# Two-helix minibinders against a colicin D immunity domain protein

The target is a colicin D immunity protein domain-containing protein from *Duganella radicis*, and the sequence used may be just one domain of it.

Target sequence: MSNQKSDWRERIMRTAFDKFSYLIGLFLRQQLSAQEFSGTFINQFLDEKEPLPEPLFLLLDELFGDADSFTTDQGLLAENPGFYLDEKGLEAKTRDILRRMQMWHTRSQDAVEAMRQFEKIEGVEEQQILDWIAEGRT

Starting binder: MSPIEWAEFEISGHLMFYMELAGDIYKNVKDRGERRRQVKEAKEEYKRRVNFVLRMAEYLIREQQ

The site combines a largely hydrophobic helical surface, including target F45, L46, F57 and F64, with the acidic residues E54, D61 and D68. Loops around target P51, F70 and Y84 border it, as does a helical stretch from E126 to R137. The 65-residue binder lays two helices across this site.

Nothing here is measured in a lab: every structure and every effect is a computed prediction. Each trial changes the reference, meaning the best design so far, and is compared with it. All changes are to the binder.

## Trial 1: L21K/M56V

Neither L21 in the binder's first helix nor M56 in its second makes steady contact with the target. With both changed, predicted affinity rises, and this design becomes the reference.

The new side chains also stay off the target. Elsewhere, binder R32 trades a hydrogen bond to the backbone of target D68 for one to T71. These contacts do not explain the gain, and neither change can be credited alone.

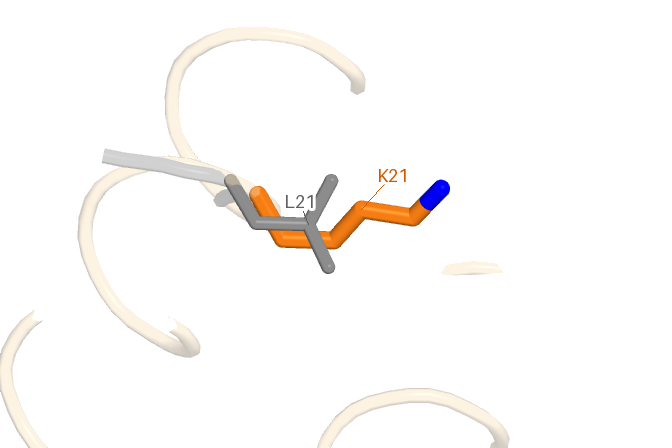
L21K, with no target residue near enough to draw; in all close-ups the old side chain is gray, the new one orange and target residues blue. The close-ups each come from a single predicted structure, whose polar contacts are dashed; the discussion ignores those that don't recur across predictions.

## Trial 2: E8R/M19I

In the first helix, E8 forms a salt bridge with target R9, while M19 lies against target F45, L46 and F57. The variant is predicted to bind far more weakly and is dropped.

It has no reliable placement on the target, so its contacts are unknown. Arginine would put a positive charge beside target R9, and the shorter, branched isoleucine may not reach into the hydrophobic patch as methionine does. Either could contribute.

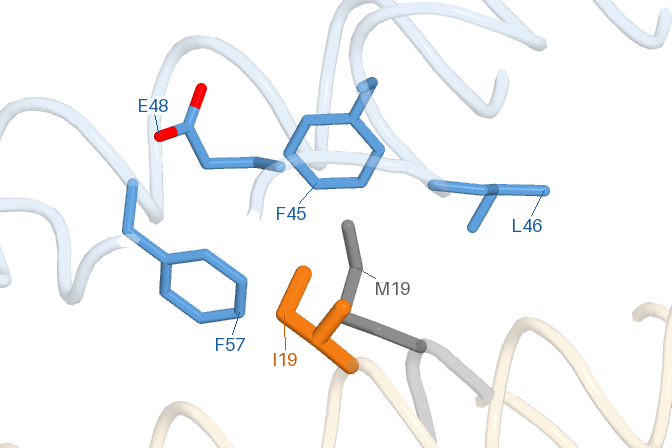
M19I with target F45, L46, E48 and F57.

## Trial 3: L15P/L54F

Binder L15, midway along the first helix, rests on target F57, and binder L54 in the second helix touches target I133. Predicted affinity falls steeply, so the reference stands.

P15 still meets target F57, but F54 finds no steady partner. Binder I4, I11 and S12 lose their contacts with target I129, E54 and P51, respectively. Proline lacks the backbone NH needed for helical hydrogen bonding, so a distorted first helix is plausible, though L54F may share the cost.

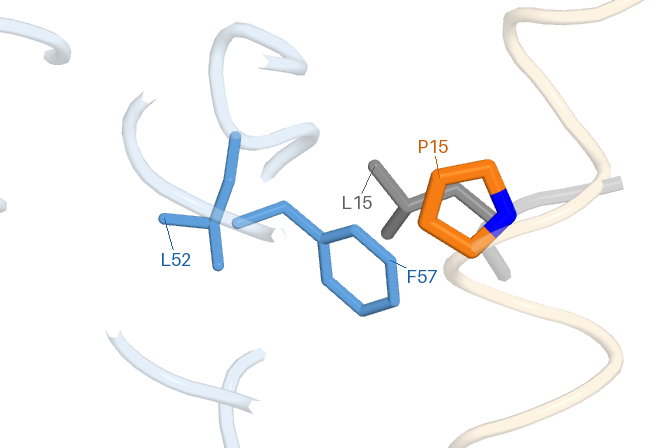
L15P beside target L52 and F57.

## Trial 4: Y46F

Y46, in the binder's second helix, hydrogen-bonds to target E54 and leans on F57. Changing it to phenylalanine makes the design underperform badly in silico, and the change is discarded.

The predicted complex is too uncertain to give contacts. Since only a hydroxyl is removed, the likely cause is the lost hydrogen bond to target E54. An aromatic ring alone appears insufficient here.

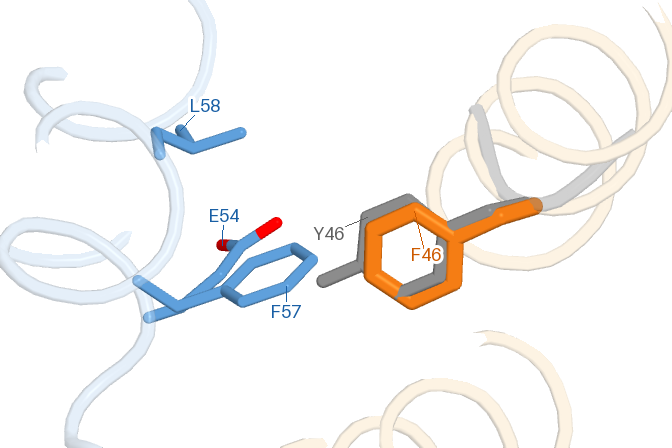
Y46F laid onto the earlier design's pose, with target E54, F57 and L58.

## Trial 5: I61M

Near the end of the second helix, binder I61 touches target L130. The methionine variant is predicted to bind more weakly and is not kept.

M61 makes no steady contact, and the binder shifts. Binder I4 leaves target I129, and binder K43 no longer lies against target D61. Compact, branched isoleucine may seat this end of the binder better than a flexible chain can.

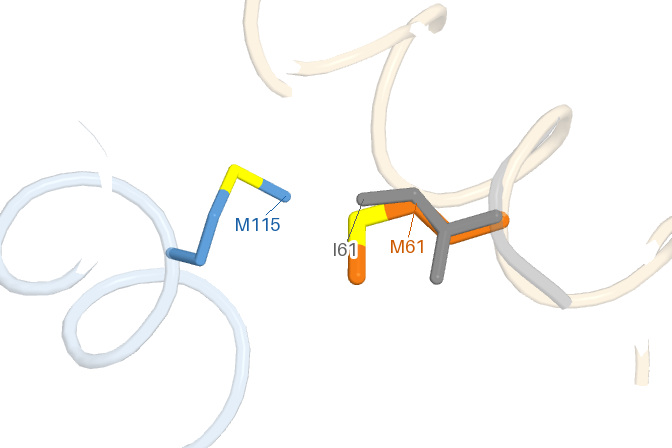
I61M near target M115, with the old binder laid onto the new pose.

## Trial 6: I4M/L15F

I4, at the start of the first helix, touches target E126, I129 and L130, while L15 sits on target F57. Together the changes lower predicted affinity, leaving the reference as it is.

F15 keeps target F57 and also reaches E50, P51 and L52. However, M4 has no steady contact, and binder I11 comes off target E54. The loss could reflect the released helix end, crowding by the ring, or both. More contacts at one position do not guarantee a better interface.

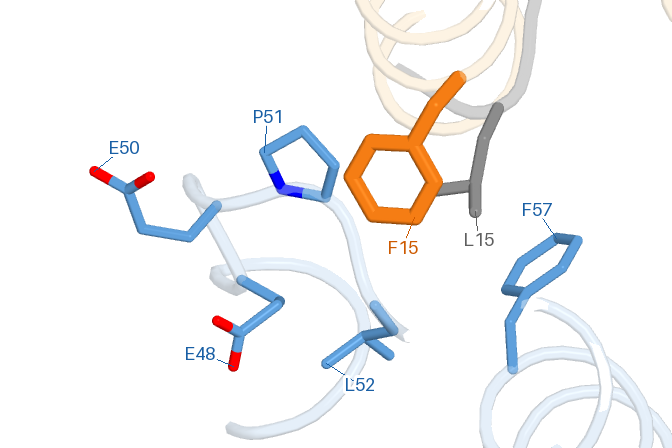
L15F among target E48, E50, P51, L52 and F57.

## Trial 7: L15Y/A22V

L15 contacts target F57, and A22, two turns along the same helix, only grazes target L46 and F64. This pair underperforms by a wide margin in silico and is set aside.

No dependable binding arrangement emerges. Both changes add bulk to the face that meets the target and may overfill it, but this trial cannot separate their effects.

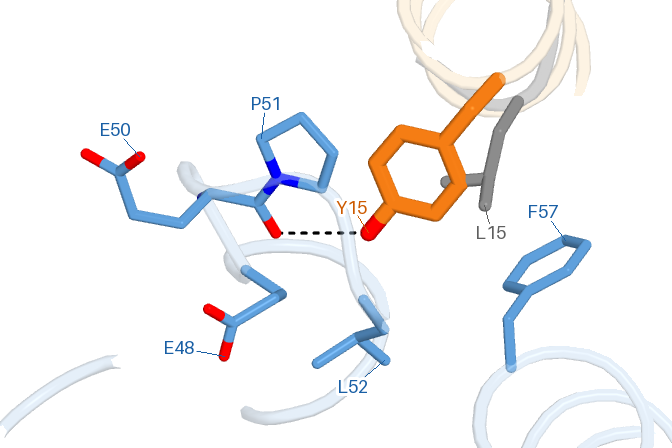
L15Y with target E48, E50, P51, L52 and F57.

## Trial 8: L15Y

Here tyrosine replaces L15, the neighbor of target F57, with no accompanying change. Predicted affinity drops sharply, and the reference is retained.

Y15 hydrogen-bonds to the backbone of target E50 and touches E50, P51, L52 and F57. Yet the binder moves, losing the links from its E8 to target R9 and its I11 to target E54, while its R32 switches from target T71 back to the D68 backbone. The ring probably fits only by displacing the binder. L15Y is thus enough for a large loss without A22V.

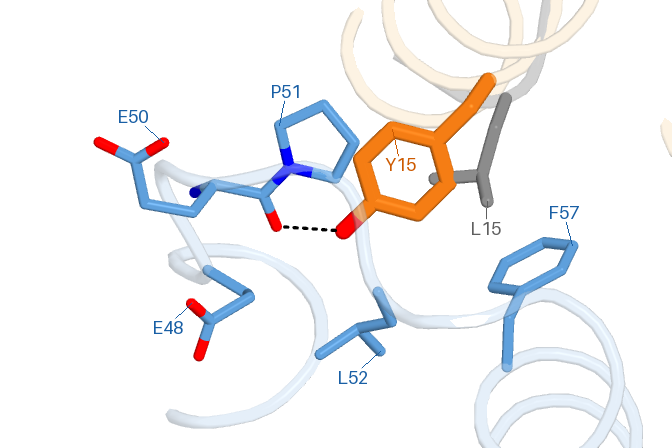
L15Y as a single change, with target E48, E50, P51, L52 and F57.

## Trial 9: R32Q/R35V

Both arginines lie early in the second helix. R32 hydrogen-bonds to target T71 and the F70 backbone and rests against Y84, while R35 forms a salt bridge with target D68. The variant is predicted to bind much more weakly and goes no further.

Its position on the target is unresolved. Glutamine is shorter and neutral, and valine cannot form a salt bridge, so the pair probably dismantles a polar anchor. The share of each change is unknown.

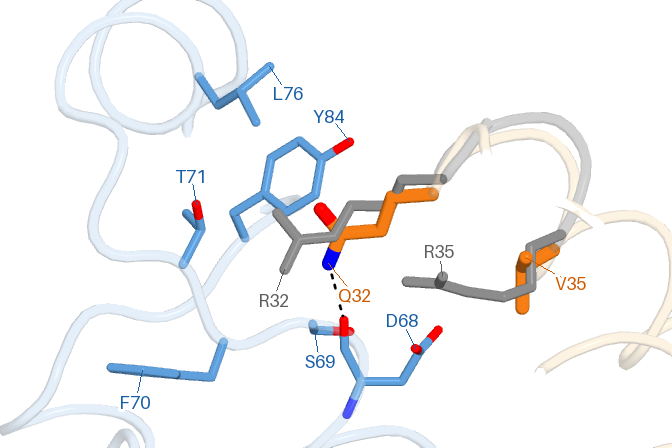
R32Q/R35V with target D68, S69, F70, T71, L76 and Y84.

## Trial 10: E8A/M16E

In the first helix, E8 pairs with target R9 and M16 lies against target P51. A large fall in predicted affinity follows, and neither change is kept.

The modelled complex is again unreliable. Alanine cannot make the salt bridge, and glutamate would bring a negative charge to a loop already carrying target E48 and E50. Both are plausible penalties, but neither is isolated.

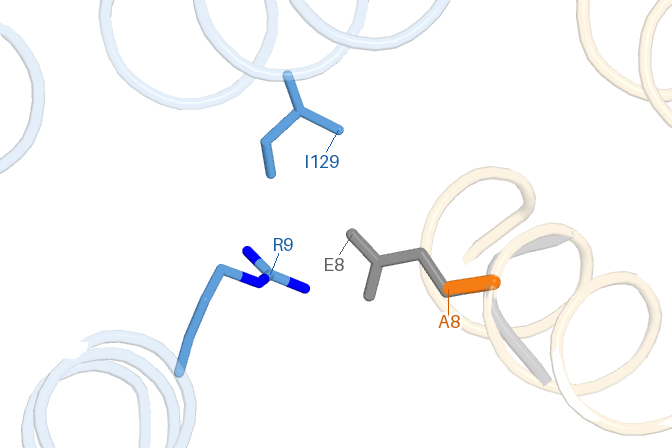
E8A laid onto the earlier design's pose, with target R9 and I129.

## Trial 11: L15F/K47Y

L15 rests on target F57, whereas K47 in the second helix just brushes target R137. In silico, the variant greatly underperforms the reference, which stays in place.

No contacts can be assigned with confidence. Crowding at position 15 would fit the other aromatic variants there. The loss is larger than with I4M/L15F, so K47Y may add a penalty of its own.

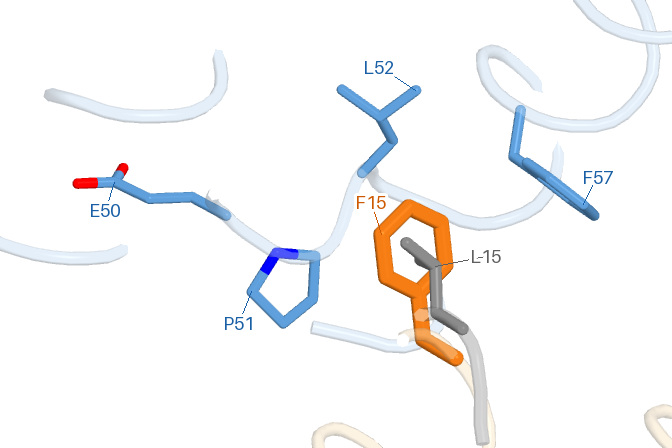
L15F beside target E50, P51, L52 and F57.

## Trial 12: M19F/R36L

M19 touches target F45, L46 and F57. In the second helix, R36 hydrogen-bonds to target S69 and the F83 backbone, and also lies against F83. Predicted binding is far weaker after these changes, and they are discarded.

The binder has no trustworthy placement. A rigid ring may not fit where methionine can bend, and leucine cannot supply arginine's hydrogen bonds. Either could account for the result.

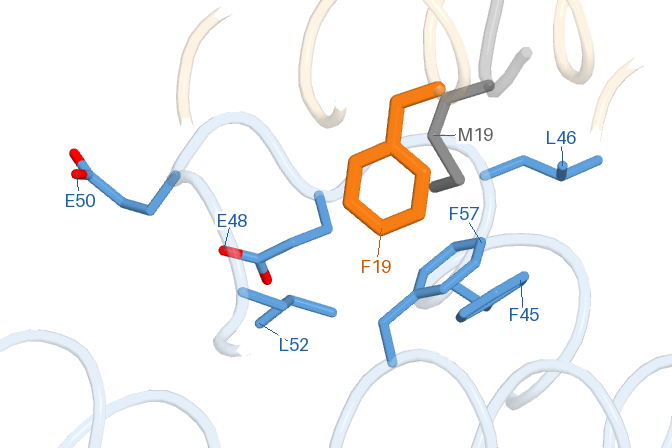
M19F among target F45, L46, E48, E50, L52 and F57.

## Trial 13: K27R/K47E

K27 in the first helix has no steady target contact, and K47 only skims target R137. Predicted affinity rises substantially, making this design the new reference.

R27 remains off the target, while E47 makes a backbone hydrogen bond with target R137. Binder R32 moves from target T71 to the D68 backbone, and binder E8 loses its salt bridge with target R9, suggesting that this bridge is dispensable. Replacing a positive charge with a negative one near R137 may help electrostatically. No salt bridge appears there, however, and K27R may also contribute.

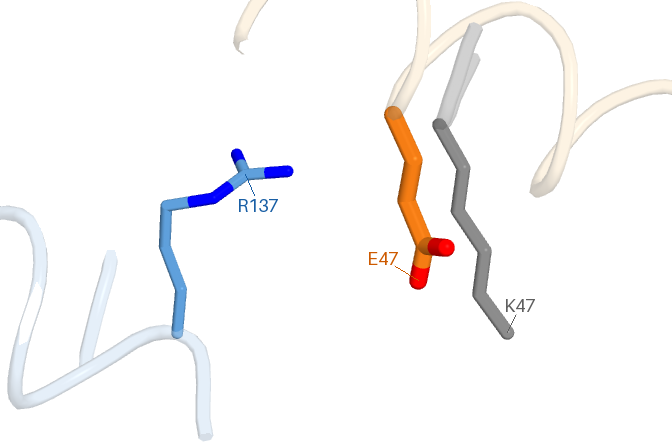
K47E next to target R137.

## Trial 14: R55K

R55 sits in the second helix without a steady partner on the target. The lysine variant outperforms the reference in silico and replaces it.

K55 keeps the positive charge and likewise makes no steady contact. Binder E8 regains its salt bridge with target R9, and binder R36 picks up a hydrogen bond to target S69. The effect seems indirect, and the contacts do not reveal how it arises.

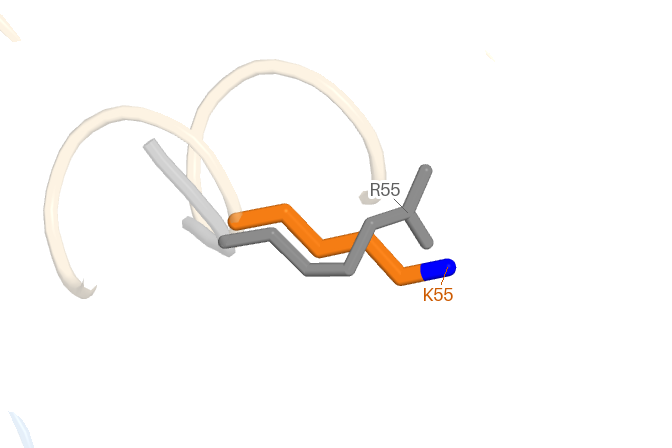
R55K, with no target residue close enough to draw.

## Trial 15: M19Q

Glutamine, similar in length but polar, replaces M19 against target F45, L46 and F57. The design is predicted to bind more weakly, so methionine stays.

Q19 hydrogen-bonds to the backbones of target F45 and E48 and still touches F57, but no longer lies against F45 or L46. Binder Y26 gains contact with target D68, while binder S12 and M16 both leave target P51, and M16 also leaves K49. The hydrogen bonds apparently do not repay the lost hydrophobic contact. Together with the isoleucine and phenylalanine variants, this suggests a preference for a flexible, nonpolar chain.

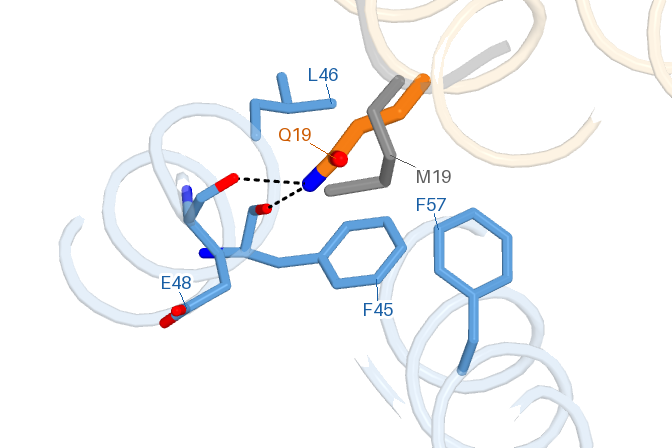
M19Q with target F45, L46, E48 and F57.

## Trial 16: Y26L

Y26, late in the first helix, covers target I42, L46 and F64. With leucine here, predicted affinity falls a long way, and the change is not carried forward.

L26 has no steady contact, the binder shifts, and its R36 loses the hydrogen bond to target S69. Leucine is hydrophobic but probably too short and narrow to span the patch that the ring covers.

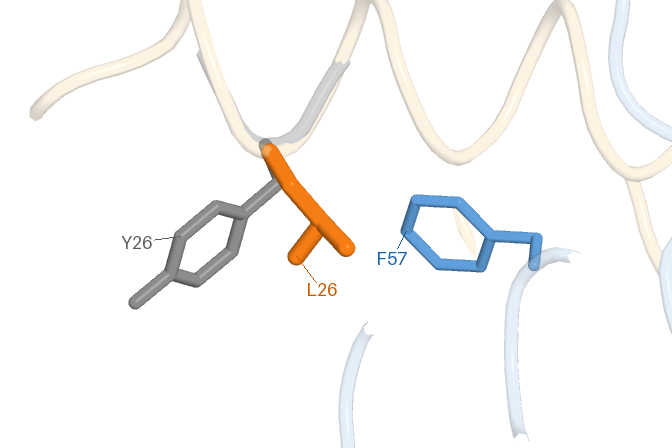
Y26L with target F57, the old binder laid onto the new pose.

## Trial 17: L15I

In the current reference, L15 touches target E54 and F57. Swapping in its isomer leaves predicted affinity essentially unchanged, and the reference keeps leucine.

I15 holds both contacts. Binder M19 gains target L52, while binder E8 loses its bridge to target R9 and binder S12 and M16 leave target P51. Position 15 seems to tolerate different branching as long as the side chain stays aliphatic and about this size.

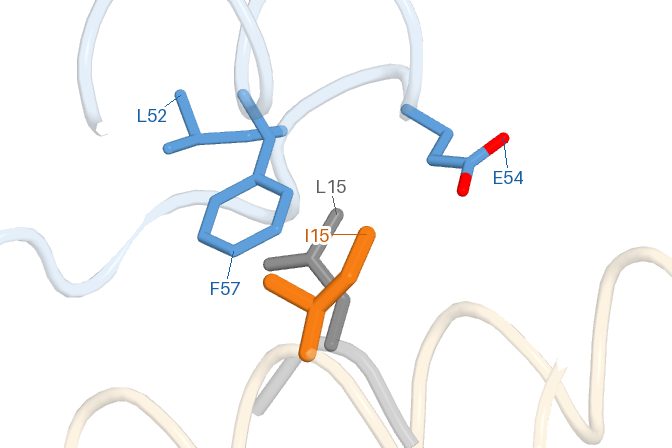
L15I with target L52, E54 and F57.

## Trial 18: K43R/E47L

In the second helix, K43 lies against target D61 and forms a salt bridge with it, while E47 now only grazes target R137. The variant is predicted to bind much more weakly and is not adopted.

R43 preserves both interactions with target D61, and L47 lightly touches target L58 and R137. Binder Y26 gains target D68 and binder L54 gains target R137, while binder L15 loses target E54. These small differences do not explain so large a loss. Removing the negative charge near R137 would fit the K47E result, but arginine's extra bulk at position 43 could also matter.

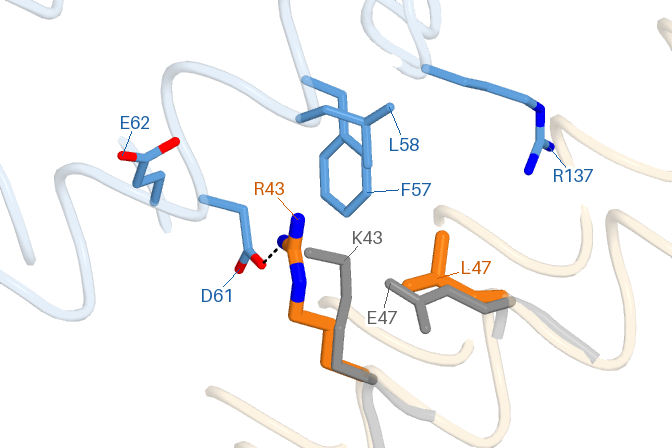
K43R/E47L with target F57, L58, D61, E62 and R137.

## The best design and what the target favors

The best design comes from trial 14 and carries L21K/K27R/K47E/R55K/M56V. It is predicted to bind far more tightly than the starting design, with a confidently modelled interface.

Final binder: MSPIEWAEFEISGHLMFYMEKAGDIYRNVKDRGERRRQVKEAKEEYERRVNFVLKVAEYLIREQQ

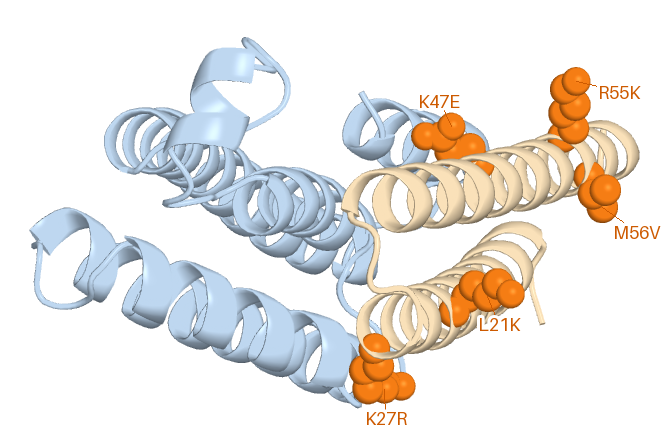
The final complex, with the target pale blue, the binder pale orange and side chains that differ from the start as orange spheres.

The predictions favor keeping the central contacts and tuning their surroundings, since every retained change is at a position that began with little or no target contact. Among these, glutamate at binder position 47, near target R137, has the clearest chemical rationale, though it is never tested alone.

The hydrophobic center favors leucine or isoleucine at binder position 15 against target F57, methionine at 19 against target F45, L46 and F57, and a broad tyrosine ring at 26 over target I42, L46 and F64. At the edge, isoleucine at binder position 61 suits target L130, and binder I4 may serve a similar role nearby.

Among the polar contacts, the clearest predicted need is the hydroxyl of binder Y46, which bonds to target E54. Binder R32, R35 and R36 engage target D68 to T71, F83 and Y84, and appear worth keeping, although the evidence comes only from paired changes. Binder Y18 and K43 both engage target D61 in the final model, but their individual importance is untested.

The predictions argue against aromatic rings or proline at binder position 15, a polar residue at 19, leucine at 26, phenylalanine at 46 and methionine at 61. They also caution against trading a well-fitting nonpolar side chain for a new hydrogen bond, as both L15Y and M19Q add such bonds and lower predicted affinity.